# Editing a minibinder against a corrinoid adenosyltransferase

The target is a corrinoid adenosyltransferase from Desulfatibacillum.

Target sequence: MSIYTGGGDKGKTSLLSGERVSKADPRVEAYGTLDELTAQLGVCRAQLNQFPACAPFAGMIVNIQRDLFRVGMQLSSSPKYWSKLSAPINSDDIQSLEQAIDALEKAFGLPGFFVSPGRTLAGASLHVARTICRRAERQAWAAAGDVESYALILKYINRLSDLLFSLSWTAEIRILLTEELSHGNHDAHL

Starting binder sequence: MSEKEKRRKKWEKLLEEARKAVKESMEKLKEAKGDVEKQDELKDEIVRKMKRVERIKKKMEEEEQ

All structures and binding outcomes described here are computed predictions, not measurements.

## V47R and R55K

This variant is predicted to diminish binding sharply. In the starting binder, V47 on helix 2 rests against the target's L176, L177 and E180, while R55, farther along, lies against the target's L190. The variant cannot be placed reliably, so its contacts are unknown. A long, charged arginine may fit poorly beside the two leucines, although R55K could also contribute. The starting design remains the incumbent, the best design so far.

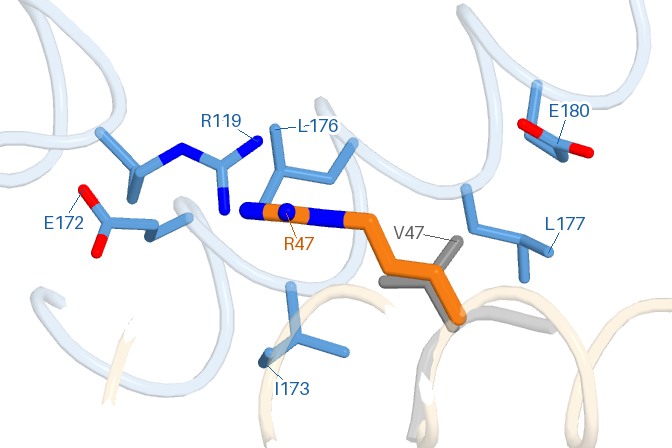
V47R, laid onto the starting design's pose, with the old side chain in gray, the new one in orange and target residues including L176, L177 and E180 in blue. Throughout, dashed lines are the polar contacts of just the one model drawn; the discussion ignores those that don't recur across predictions.

## D44E and K51T

Predicted binding is greatly reduced by these two helix 2 edits. The binder's D44 forms a salt bridge with the target's R119, which the longer E44 preserves. The binder's K51 pairs with the target's E180 and hydrogen-bonds to the backbone of N185. Short, uncharged T51 makes neither bond, though it touches the target's L177, E180 and L181. The lost bonds are a plausible cost, but the glutamate's extra length may matter too. Neither edit is kept.

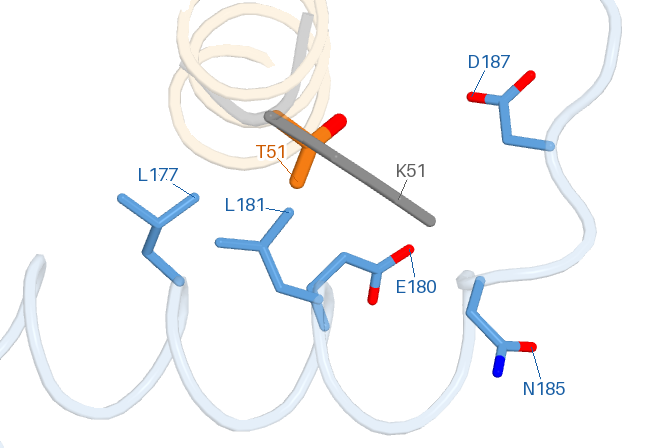
K51T beside the target's L177, E180, L181 and N185.

## K30R and V47A

The variant ranks level with the incumbent. On binder helix 1, R30 lies against the target's F113 just as lysine does. On helix 2, the smaller A47 keeps only the target's L176 from valine's set of partners. Elsewhere, the binder's E54 gains a salt bridge with the target's R174, while the binder's D40 loses a backbone hydrogen bond to the target's R119. Gains and losses may cancel, and the incumbent stays.

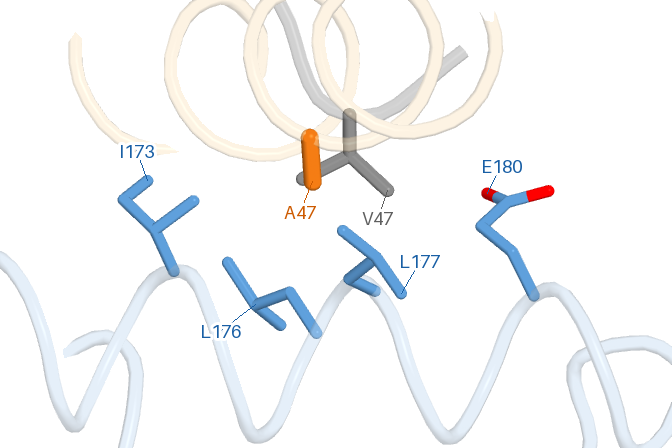
V47A near the target's I173, L176, L177 and E180.

## V36N and R55Y

Together these edits are computed to be strongly unfavorable. Near the beginning of binder helix 2, V36 only grazes the target's S116, and asparagine makes this position polar. Tyrosine removes the charge from position 55, beside the target's L190. No dependable model of the complex emerges, so the contacts cannot show which edit matters. Both are dropped.

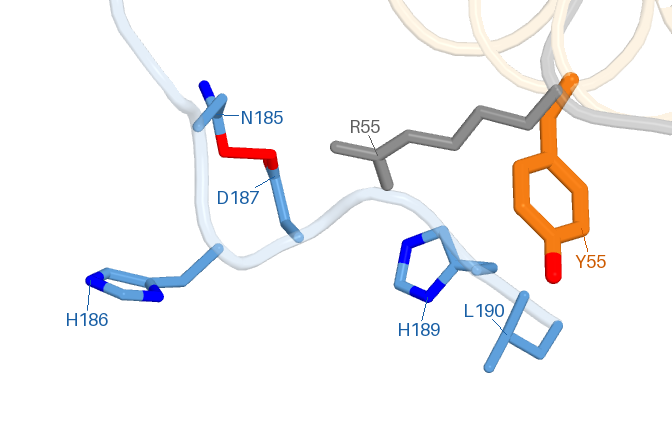
R55Y near the target's H186, H189 and L190.

## Q39V and K51H

This pair scores below the incumbent. On binder helix 2, Q39 touches the target's V115 and hydrogen-bonds to the backbone of S116. Valine has no polar side-chain group and only brushes those residues. H51 stays against the target's E180 and L181 but, like threonine, loses lysine's salt bridge and hydrogen bond. Both edits remove polar links, so either could explain the decline, and neither is retained.

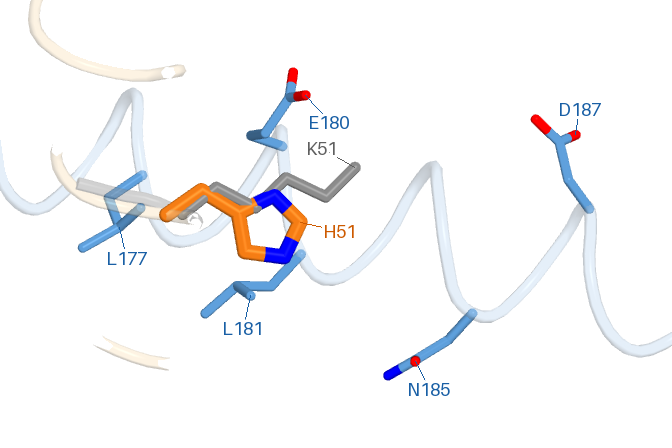
K51H beside the target's E180, L181 and N185.

## V36Q and E54Q

Predicted binding falls steeply with these helix 2 edits. The binder's Q36 gains a hydrogen bond to the target's S116, and Q54 settles against the target's L177, which glutamate scarcely reaches. Meanwhile, the binder's Q39 and M50 lose their packing on the target's V115 and L177, respectively. These small shifts do not explain so large a drop, but they show that a new hydrogen bond is no guarantee of a better design. The incumbent stands.

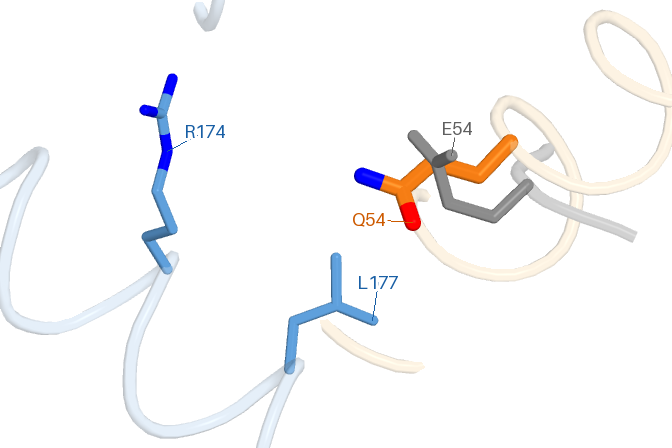
E54Q near the target's R174 and L177.

## K33Q and M50F

Predicted binding is improved. K33, in the loop between the binder's helices, has no lasting contact with the target, whereas Q33 lies against the target's F113 and hydrogen-bonds to the backbone of F114. The binder's Q39 now bonds to that backbone too. Glutamine suits an exposed loop because its amide can both donate and accept hydrogen bonds.

On binder helix 2, M50 touches the target's I173 and L177, while F50 keeps I173 and reaches the target's F108, a natural partner for a hydrophobic ring. Some packing by the binder's M26 and Q39 is lost. Either edit could account for the gain, and both pass into the new incumbent.

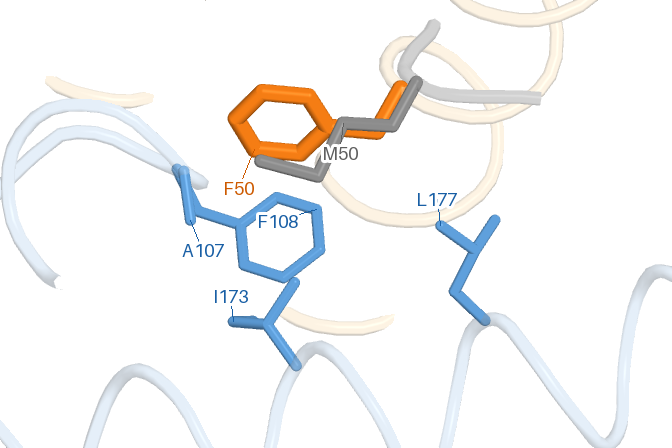
M50F among the target's F108, I173 and L177.

## K30Y and F50L

These edits leave predicted binding essentially unchanged. The binder's Y30 covers the target's F113, as lysine and arginine do. L50 retains the target's F108 and trades I173 for L177. This suggests that a large nonpolar side chain can serve at position 50 without being aromatic, although Y30 could mask a loss. The incumbent keeps K30 and F50.

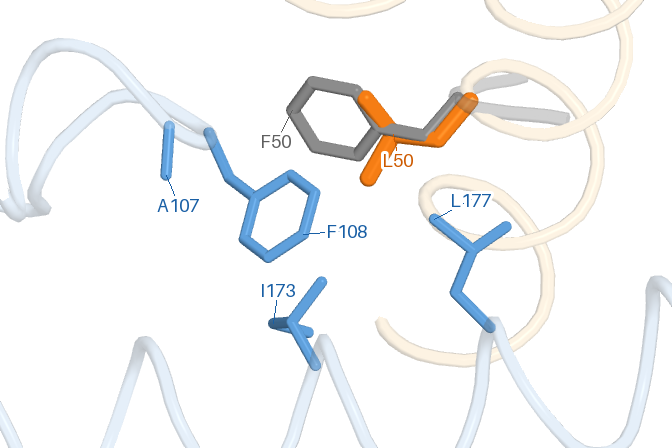
F50L among the target's F108, I173 and L177.

## V36P and V47A

The combination is predicted to boost binding. The binder's P36 touches the target's S116, as valine does in the incumbent. Proline is often well accommodated in a helix's first turn and may steady the start of helix 2. A47 gives up the target's I173, L177 and E180, keeping L176.

Around it, the binder's I46 gains packing on the target's W169, K51 reaches the target's L177, and E54 pairs with the target's R174, while F50 loses I173. The smaller alanine may let the helix settle differently. Since V47A brings no net gain alongside K30R, the benefit here may depend on proline or on the changed background. Both edits join the incumbent.

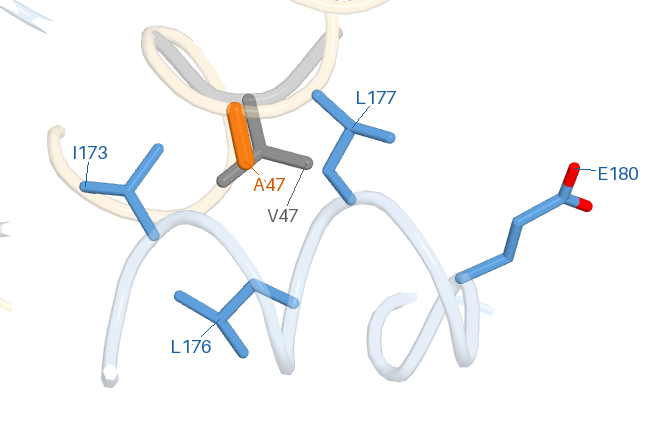
V47A, made in the Q33 and F50 background, near the target's I173, L176, L177 and E180.

## K10Y and E61A

The variant scores about the same as the incumbent. Position 10 on binder helix 1 and position 61 on helix 2 make no persistent target contact before or after editing, so removing their charges has little to act on. Neither edit is adopted.

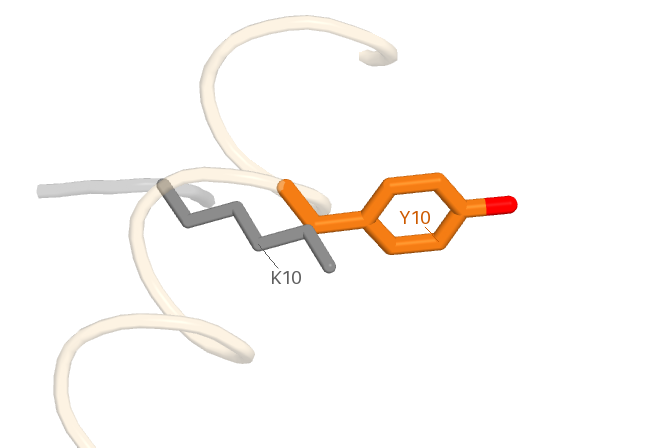
K10Y, with no target residue close enough to draw.

## K10Y and K13R

Predicted binding holds steady. Both positions on binder helix 1 stay clear of the interface, and arginine preserves lysine's positive charge. The incumbent is retained.

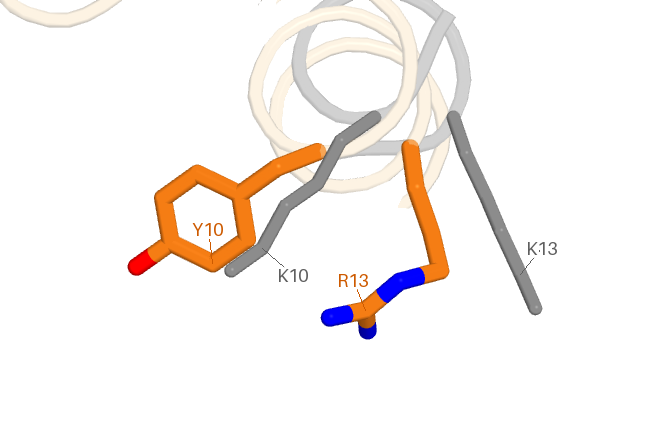
K10Y and K13R, with no target residue near enough to show.

## K10Y and A21G

This pair is computed to be neutral. Glycine generally stabilizes a helix less than alanine does, but no penalty is apparent here, and neither helix 1 position engages the target. The edits are set aside.

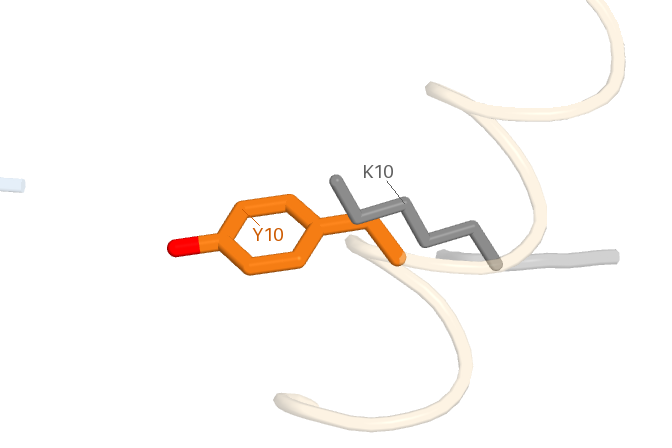
K10Y from the variant with A21G, with no target residue within drawing range.

## K10Y and K20Q

The ranking hardly moves. Two lysines on binder helix 1 become uncharged, and neither the old nor the new residues form a stable target contact. These outlying positions appear tolerant but offer no gain, so the incumbent stays.

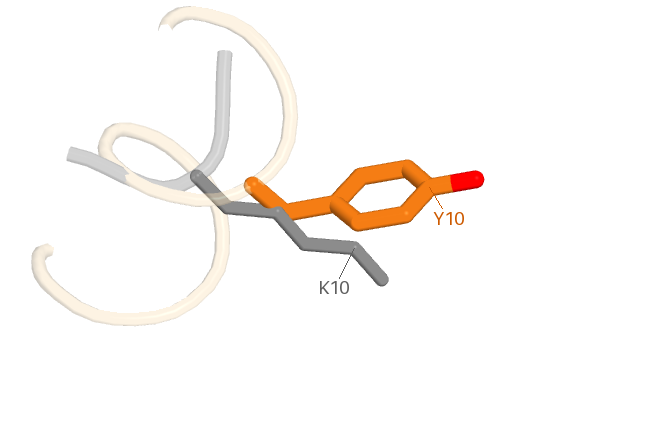
K10Y from the variant with K20Q, with no target residue nearby to draw.

## M26V and E54W

Predicted binding is about unchanged. On binder helix 1, M26 reaches the target's P111 and W169, while the shorter V26 touches F113 instead. On helix 2, W54 exchanges the salt bridge with the target's R174 for packing on L181. The binder's F50 regains the target's I173, but Q39 loses its bond to the target's F114 and I46 leaves the target's W169. The new nonpolar contacts may offset these losses, and the salt bridge appears replaceable. Neither edit is carried forward.

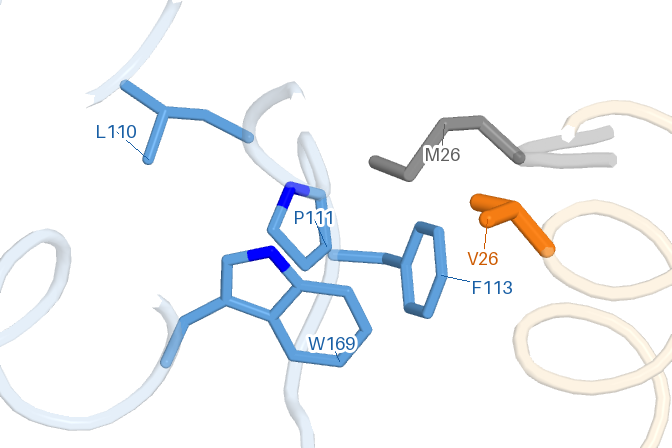
M26V near the target's P111, F113 and W169.

## D44E and A47S

The variant ranks far lower than the incumbent, and its position on the target is uncertain. On binder helix 2, glutamate lengthens the side chain that pairs with the target's R119, and serine puts a hydroxyl where alanine meets the target's L176. A polar group may be costly against leucine. D44E also features in an earlier steep decline, which casts suspicion on it without isolating its effect. Both edits are discarded.

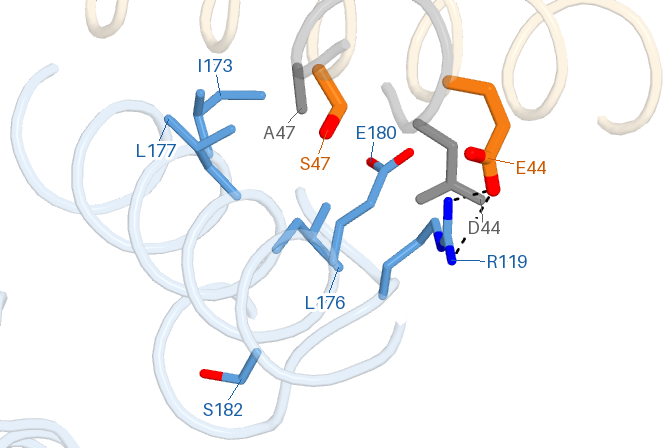
A47S and D44E near the target's R119, I173 and L176.

## L29F and K30A

These edits are predicted to weaken binding greatly. On binder helix 1, L29 nestles against the target's F113 and W169, and K30 also lies along F113. The variant yields no trustworthy arrangement with the target. Phenylalanine may crowd the two aromatic residues, or alanine may be too short to cover F113 as lysine, arginine and tyrosine do. The incumbent is kept.

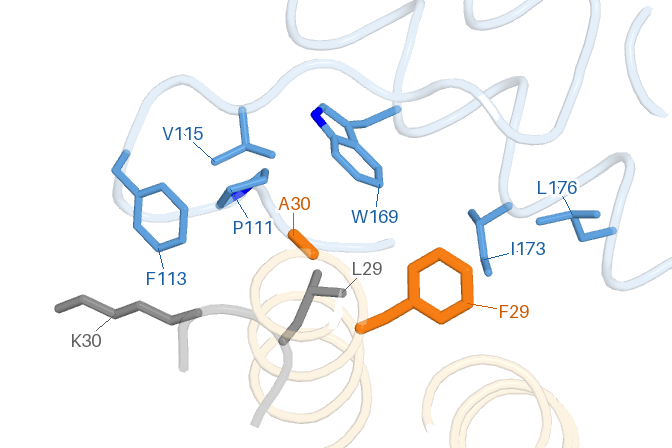
L29F and K30A near the target's P111, F113 and W169.

## The final design

The best design carries K33Q, V36P, V47A and M50F. It ranks far higher than the starting binder, and its interface is predicted with confidence.

Final binder sequence: MSEKEKRRKKWEKLLEEARKAVKESMEKLKEAQGDPEKQDELKDEIARKFKRVERIKKKMEEEEQ

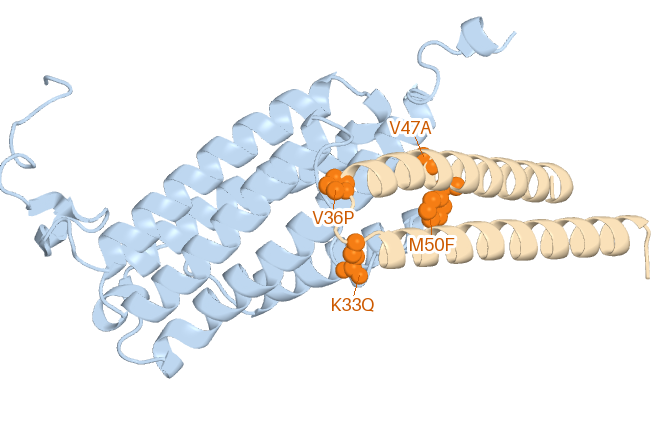
The whole final complex, with the target in pale blue, the binder in pale orange and the side chains that differ from the start as orange spheres.

## What this target wants from a binder

The predictions favor nonpolar cover for the target's hydrophobic surface. Binder M26, L29 and I46 gather around the target's W169, with L29 and a long or aromatic residue at 30 against F113. A large hydrophobic residue at binder position 50, phenylalanine or leucine, reaches the target's F108, and a small nonpolar one at 47, alanine in the best design, meets L176.

Along the target's loop from F114 to R119, the predictions favor polar partners. Binder Q33, Q39 and K43 hydrogen-bond to its backbone, P36 rests on S116, and D44 pairs with R119. K43 also forms a salt bridge with the target's E172. Lysine is the safest choice at binder position 51, although in the final model it lies against the target's L177 without its original salt bridge. Position 54 tolerates either glutamate or tryptophan.

Because the edits come in pairs, the cautions are provisional. The predictions disfavor variants with polar or charged residues at binder position 47, amides at 36, valine at 39, glutamate at 44, replacements for K51 or R55, or L29F combined with K30A. The edits tried away from the interface, at 10, 13, 20, 21 and 61, make little difference to predicted binding.